Designing a minibinder against an Aha1-like protein

How can a small helical protein grip a surface where aromatic and aliphatic side chains lie among polar groups and exposed backbone? It must cover the greasy parts while replacing the hydrogen bonds that the polar parts made with water. This was the problem posed by an Activator of Hsp90 ATPase homolog 1-like protein from Actinomycetes.

Target sequence: MNAGTGPETRAHAAGSPDSAGQSSSPPGAGVTDGDRYVASRTVDAAPSAVFALLADPARHHETEPTDWVRSALEPDPAPLTAVGQVFGIEMFHENAGGRYEMHNRVITLDPGRTIAWEPGQHGHDGELGTGGWTWRYDLAPEDERTRVTLIYDWSAVSEPMRERFGLPPVPLSFLDESLAALEKAVTAGPRPVA

Starting binder, 94 residues: SKVEELIHYVLNVELPALLEDMAKEKGGELSLKEKRDIIKDFRIFFRPEFIGFKNSPAGELYKKLSPEEKKEFFKLFNEEMDKALDELDEEIAQ

Folding the sequences together gives this model.
Amino acid sequence: MNAGTGPETRAHAAGSPDSAGQSSSPPGAGVTDGDRYVASRTVDAAPSAVFALLADPARHHETEPTDWVRSALEPDPAPLTAVGQVFGIEMFHENAGGRYEMHNRVITLDPGRTIAWEPGQHGHDGELGTGGWTWRYDLAPEDERTRVTLIYDWSAVSEPMRERFGLPPVPLSFLDESLAALEKAVTAGPRPVA
Amino acid sequence: SKVEELIHYVLNVELPALLEDMAKEKGGELSLKEKRDIIKDFRIFFRPEFIGFKNSPAGELYKKLSPEEKKEFFKLFNEEMDKALDELDEEIAQ
Repeated sequence: MNAGTGPETRAHAAGSPDSAGQSSSPPGAGVTDGDRYVASRTVDAAPSAVFALLADPARHHETEPTDWVRSALEPDPAPLTAVGQVFGIEMFHENAGGRYEMHNRVITLDPGRTIAWEPGQHGHDGELGTGGWTWRYDLAPEDERTRVTLIYDWSAVSEPMRERFGLPPVPLSFLDESLAALEKAVTAGPRPVA
Repeated sequence: SKVEELIHYVLNVELPALLEDMAKEKGGELSLKEKRDIIKDFRIFFRPEFIGFKNSPAGELYKKLSPEEKKEFFKLFNEEMDKALDELDEEIAQ
């Protein structure tokens, strides 16, 4: 997930009425584990299908319940296939004044099993500056379904910045809601051809 | 303009206060490299999603800006941070 600059707290969005609908995964199972938030959900799709969605920057807007992640900056972005790839995402949030850009560098990629990235911003010298936090998805087969574990890790953020600015900038519930959005996205399949 | 006034406040009050606090915690003056590293981090973390920004005096003034003013603020903030980092890089290289 792209929770670098701009996203608002999930407490406001989490205050929306919680539907009592049926779920095949444990709802609200997220935990704090040291300097990490960890949440899991079993989704009704094979690991390859979940991975293909996560490796497609054009579909990242479908992996969270808000309007903060929008399009990939590149039209028809290449799928993520290797550590070191940088992909750009158009973001939107009123607290940022509207539209802004974020760039993520892939730091882990094991097809069908794991993908992770670190959000950052380019400086005017073109170097990608990062704050040390990361997003990671781990995929484990569970019969015909996938147990997806989403991890937000801020353990590499410097102590003075943690103390002064506070981390994490999102509530734990954001991870649970993101996994619910991911399941909806992957079970709906690719967008219909018009 | 409101944006230029807030930028001036951030550069002349918020950032110097951060640097002074870091020097006190160290127990001495910051090296040029230490100052550079702190400013690099400040550029990344001085953002409205963090509670420390929201609760700061600058954050309170920022909330009153229009959406266009908020975008202009971060454009100018980034430019000023980049200038400061470039100047430090030149000084370090000497």

All structures and effects described here were computed from predicted interfaces, and none was measured. Each mutant was compared with its parent, the best design up to that point. Mutations always refer to the binder.

1. Gly52 to Ser, in the loop after helix 2, was predicted to boost binding. Gly52 had made a backbone hydrogen bond with target Phe165, whereas serine only grazed target Gly166. Binder Phe50, however, gained a backbone hydrogen bond with Gly166. The less flexible serine may have favored a better loop conformation. This mutant became the parent.

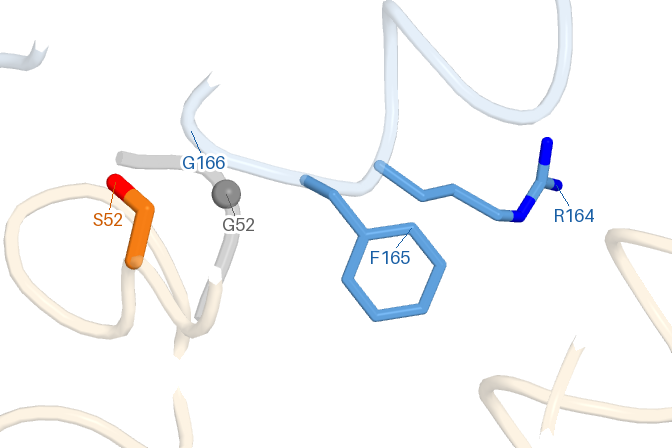
Gly52 to Ser beside target Arg164, Phe165 and Gly166, with the old side chain gray, the new one orange and target residues blue. Only one of the repeated predictions is pictured each time, with dashes for its possible hydrogen bonds; only those that persist from model to model count as bonds in the text.

2. Lys71 to Leu, in helix 4, diminished predicted binding and was discarded. Both side chains lay against target Gly97. Elsewhere, binder Arg47 reached target Met102, but binder Lys70 lost its hydrogen bond to the backbone of target Glu94, and binder Leu18 left target Pro160. A glycine probably offered leucine too little hydrophobic surface to compensate.

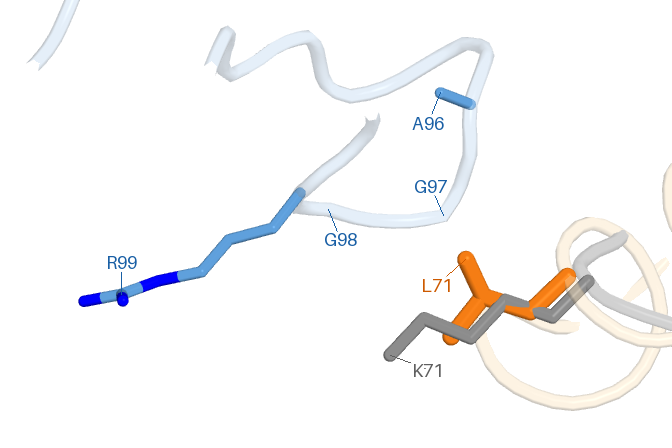
Lys71 to Leu near target Ala96, Gly97 and Arg99.

3. Ile44 to Thr, in helix 2, left predicted binding about the same, so the parent stayed. Threonine still rested on target Gly129 and Thr130, but gave up contact with Trp133 and a backbone hydrogen bond to Gln121. A new hydrogen bond from binder Arg43 to the backbone of target His122 may have offset these losses.

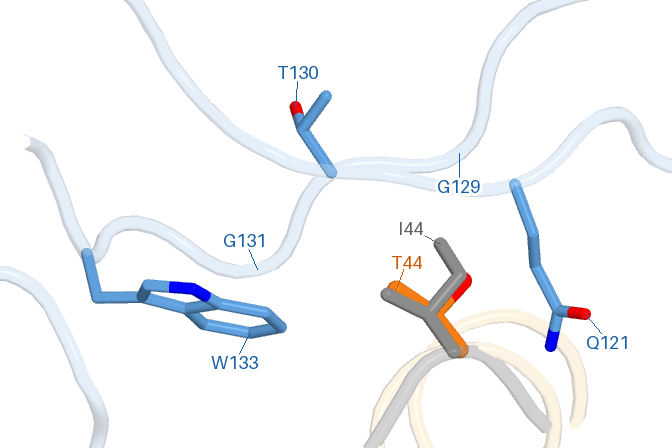
Ile44 to Thr with target Gln121, Gly129, Thr130 and Trp133.

4. Glu49 to Leu, in the loop after helix 2, was predicted to diminish binding. Glutamate had touched target Trp68 and Pro169 and hydrogen-bonded to Tyr100. Leucine instead nestled against Trp133, Phe165, Leu167 and Pro169, and the binder shifted, separating its Phe45 from target Leu167. The hydrophobic contact apparently could not replace a polar anchor, and Glu49 was retained.

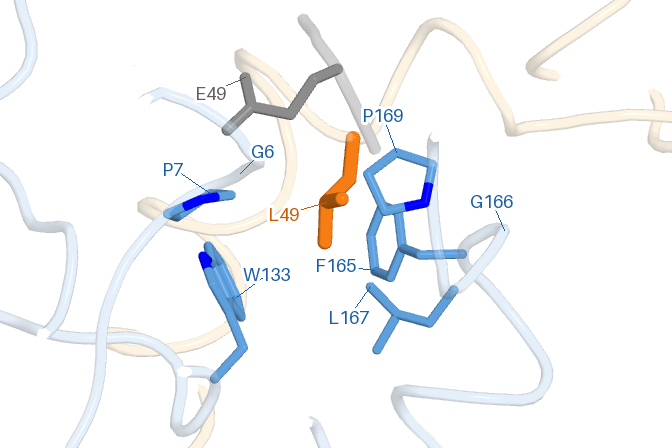
Glu49 to Leu among target Trp133, Phe165, Leu167 and Pro169.

5. Tyr62 to Gln in helix 3, together with Lys70 to Phe in helix 4, lowered predicted binding; neither was kept. Tyrosine had hydrogen-bonded to the backbone of target Asn95, while glutamine found no stable partner. Phenylalanine still touched Asn95 but lost lysine's contact with Gly97 and its hydrogen bond to the Glu94 backbone. Either mutation could have been responsible.

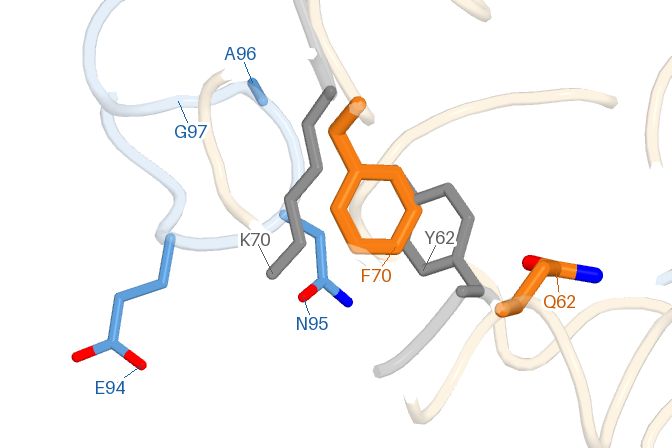
Tyr62 to Gln and Lys70 to Phe beside target Glu94, Asn95 and Gly97.

6. Pairing Lys40 to Asp in helix 2 with Arg47 to Gln in the following loop boosted predicted binding. Residue 40 had no lasting target contact in either form. Arg47 had leaned on target Trp133; glutamine kept that contact, reached Met102 and hydrogen-bonded to Gln121. Binder Arg43 also bonded to the target His122 backbone. The shorter, neutral amide plausibly suited this partly polar site, although its effect could not be separated from the charge reversal at 40. Both mutations entered the parent.

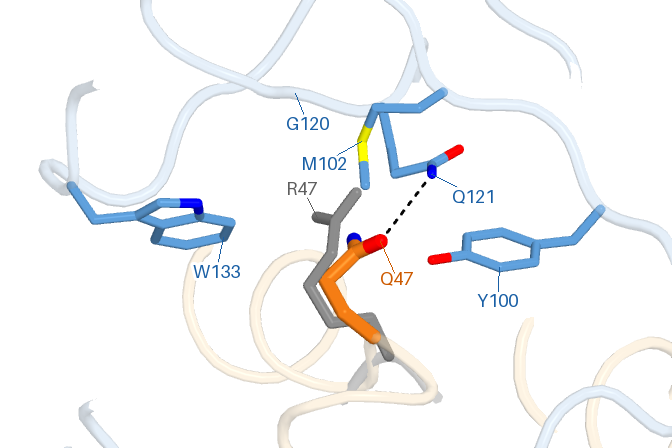
Arg47 to Gln with target Met102, Gln121 and Trp133.

7. Ile51 to Val in the loop after helix 2, plus Pro67 to Val in helix 4, was predicted to diminish binding sharply. Residue 51 still brushed target Asn95, and residue 67 still met Gly97. However, binder Gln47 lost target Trp133, and binder Lys70 lost both Gly97 and its bond to Glu94. Removing proline's backbone restraint may have contributed, but the contacts did not clearly explain so large a drop. The pair was rejected.

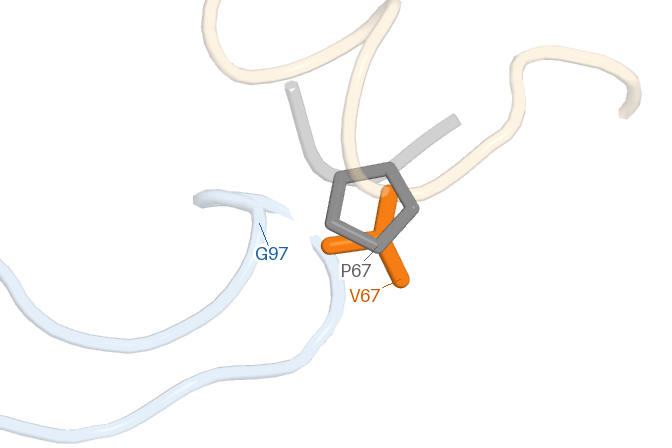
Pro67 to Val opposite target Gly97.

8. With Asp82 to His, in helix 4, predicted binding hardly moved. Histidine kept aspartate's contact with target His124 and added Gly123, while binder Asp86 lost its hydrogen bond to His124. This looked like an even trade, and the parent stood.

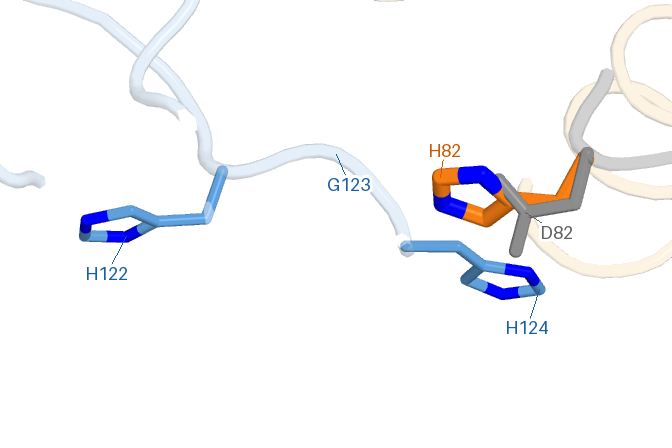
Asp82 to His near target Gly123 and His124.

9. Met22 to Phe in helix 1, combined with Asp86 to Thr in helix 4, made no appreciable difference to predicted binding. The ring added target Ser158 to methionine's partners, Pro160 and Met161. Threonine only skimmed target His124, to which aspartate had hydrogen-bonded. The effects may have been small or may have cancelled; neither mutation was carried forward.

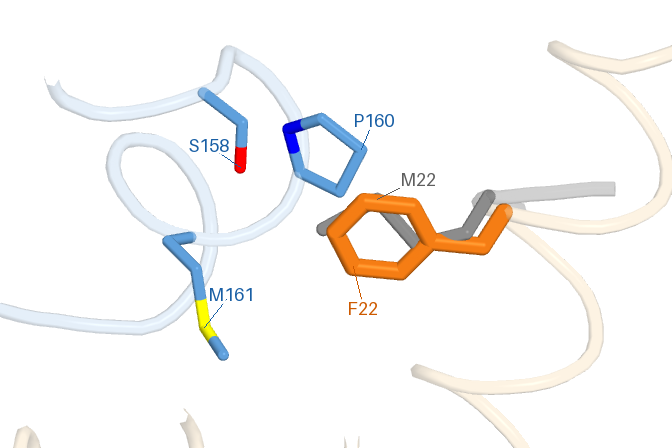
Met22 to Phe against target Ser158, Pro160 and Met161.

10. Tyr62 to Phe, in helix 3, was predicted to leave binding essentially unchanged and was not adopted. Removing the hydroxyl abolished the hydrogen bond to the backbone of target Asn95, but the ring stayed against that residue. The bond therefore seemed dispensable, suggesting that mutant 5 had suffered from losing the ring, replacing Lys70, or both.

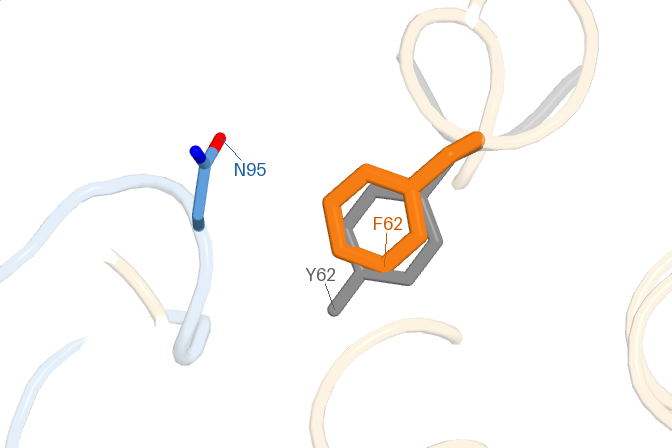
Tyr62 to Phe beside target Asn95.

11. Phe50 to Met, in the loop after helix 2, had little effect on predicted binding. Methionine preserved contacts with target Trp133, Leu167 and Pro169 and the backbone bond to Gly166, though it lost Phe165, and binder Ile44 left Trp133. A flexible hydrophobic chain apparently served about as well as a ring. The parent kept Phe50.

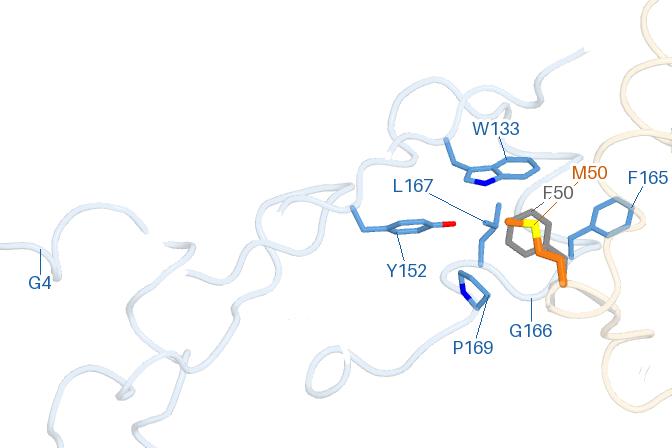
Phe50 to Met among target Trp133, Phe165, Gly166, Leu167 and Pro169.

12. Gln47 to Ile and Asn55 to Arg, both between helices 2 and 3, greatly diminished predicted binding and were dropped. Isoleucine touched the same target residues as glutamine (Met102, Gln121 and Trp133) but could not hydrogen-bond to Gln121. Arginine made glancing contact with target Glu163, where asparagine had no steady partner. Covering a polar group without satisfying it was a plausible cost, though Arg55 could also have contributed.

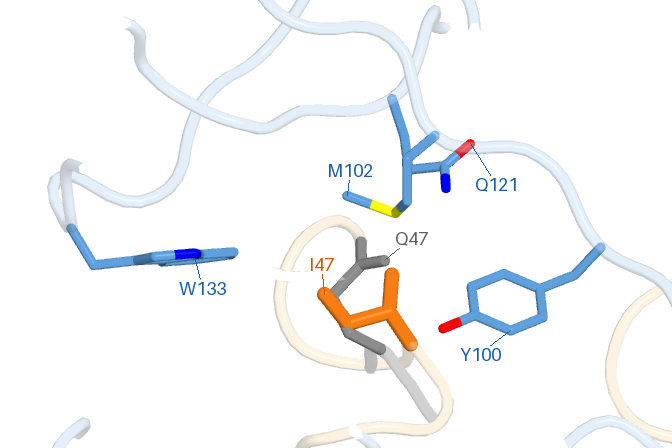
Gln47 to Ile with target Met102, Gln121 and Trp133.

13. Asp21 to Ala in helix 1, with Ile44 to His in helix 2, was predicted to weaken binding. Alanine touched target Pro160 and removed a like-charge encounter with Glu163, but sacrificed a salt bridge to Arg164. Histidine exchanged target Trp133 for Gln121, while binder Gln47 lost its packing on Gln121 and binder Arg43 its bond to His122. Either the missing charge or histidine's bulk might explain the decline. The parent was unchanged.

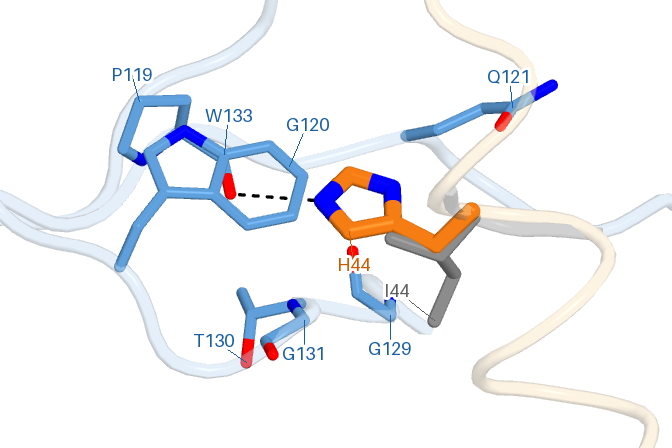
Ile44 to His near target Gln121, Gly129, Thr130 and Trp133.

14. Predicted binding fell when Glu49 to Leu in the loop was combined with Pro67 to Val in helix 4. Valine added target Glu94 to its Gly97 contact. As in mutant 4, leucine abandoned target Tyr100 for Trp133, Phe165 and Leu167, the binder moved, and its Phe45 lost Leu167. The repetition suggested that leucine drove the shift. Neither mutation was kept.

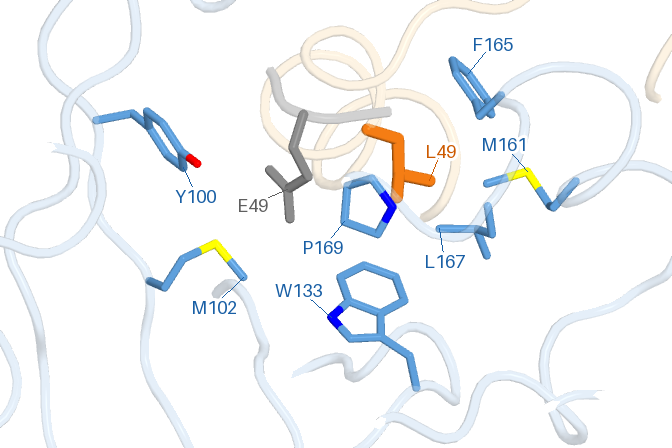
Glu49 to Leu with target Tyr100, Trp133, Phe165 and Leu167.

15. Phe45 to Asn in helix 2, alongside Glu49 to Gly in the loop, diminished predicted binding and was set aside. Asparagine retained target Trp133 and Phe165 but lost the ring's contacts with Gly131, Val157, Met161 and Leu167. Glycine lost the bond to Tyr100 and merely brushed the target's N-terminal region. Binder Phe50 also lost its backbone bond to target Gly166. Hydrophobic packing and polar anchoring went together, so their costs could not be separated.

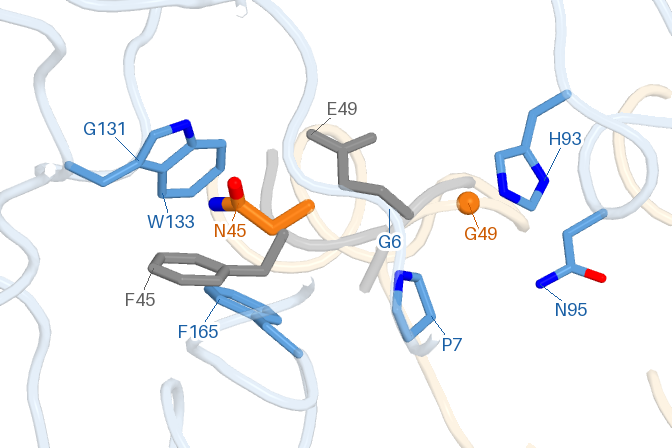
Phe45 to Asn and Glu49 to Gly near target Gly131, Trp133 and Phe165.

The best design was mutant 6, carrying Gly52 to Ser, Lys40 to Asp and Arg47 to Gln. It had a confidently modelled interface and was predicted to bind far better than the starting binder.

Final sequence: SKVEELIHYVLNVELPALLEDMAKEKGGELSLKEKRDIIDDFRIFFQPEFISFKNSPAGELYKKLSPEEKKEFFKLFNEEMDKALDELDEEIAQ

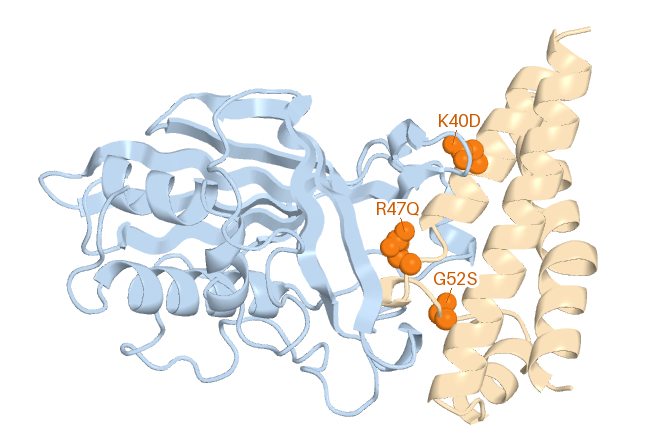
The final complex, with the target pale blue, the binder pale orange and side chains that differ from the start as orange spheres.

Overall, the predictions favored a hydrophobic center with polar anchors, carried mainly by helix 2 and its following loop. Binder Phe45 and a large nonpolar residue at 50 covered the target patch around Trp133 and Leu167. Beside them, the preferred design had Gln47 bonding to target Gln121, Glu49 bonding to target Tyr100, and serine at 52. On the flanks, it kept Asp21 against target Arg164, an aromatic ring at 62, and Pro67, Lys70 and Lys71 near target Gly97, although of these only 62 and 71 were tested alone. Threonine at 44 and histidine at 82 were tolerated. The main thing to avoid was replacing polar residues at 47, 49, 70 or 71 with hydrophobic ones: every mutant containing such a change was predicted to diminish binding.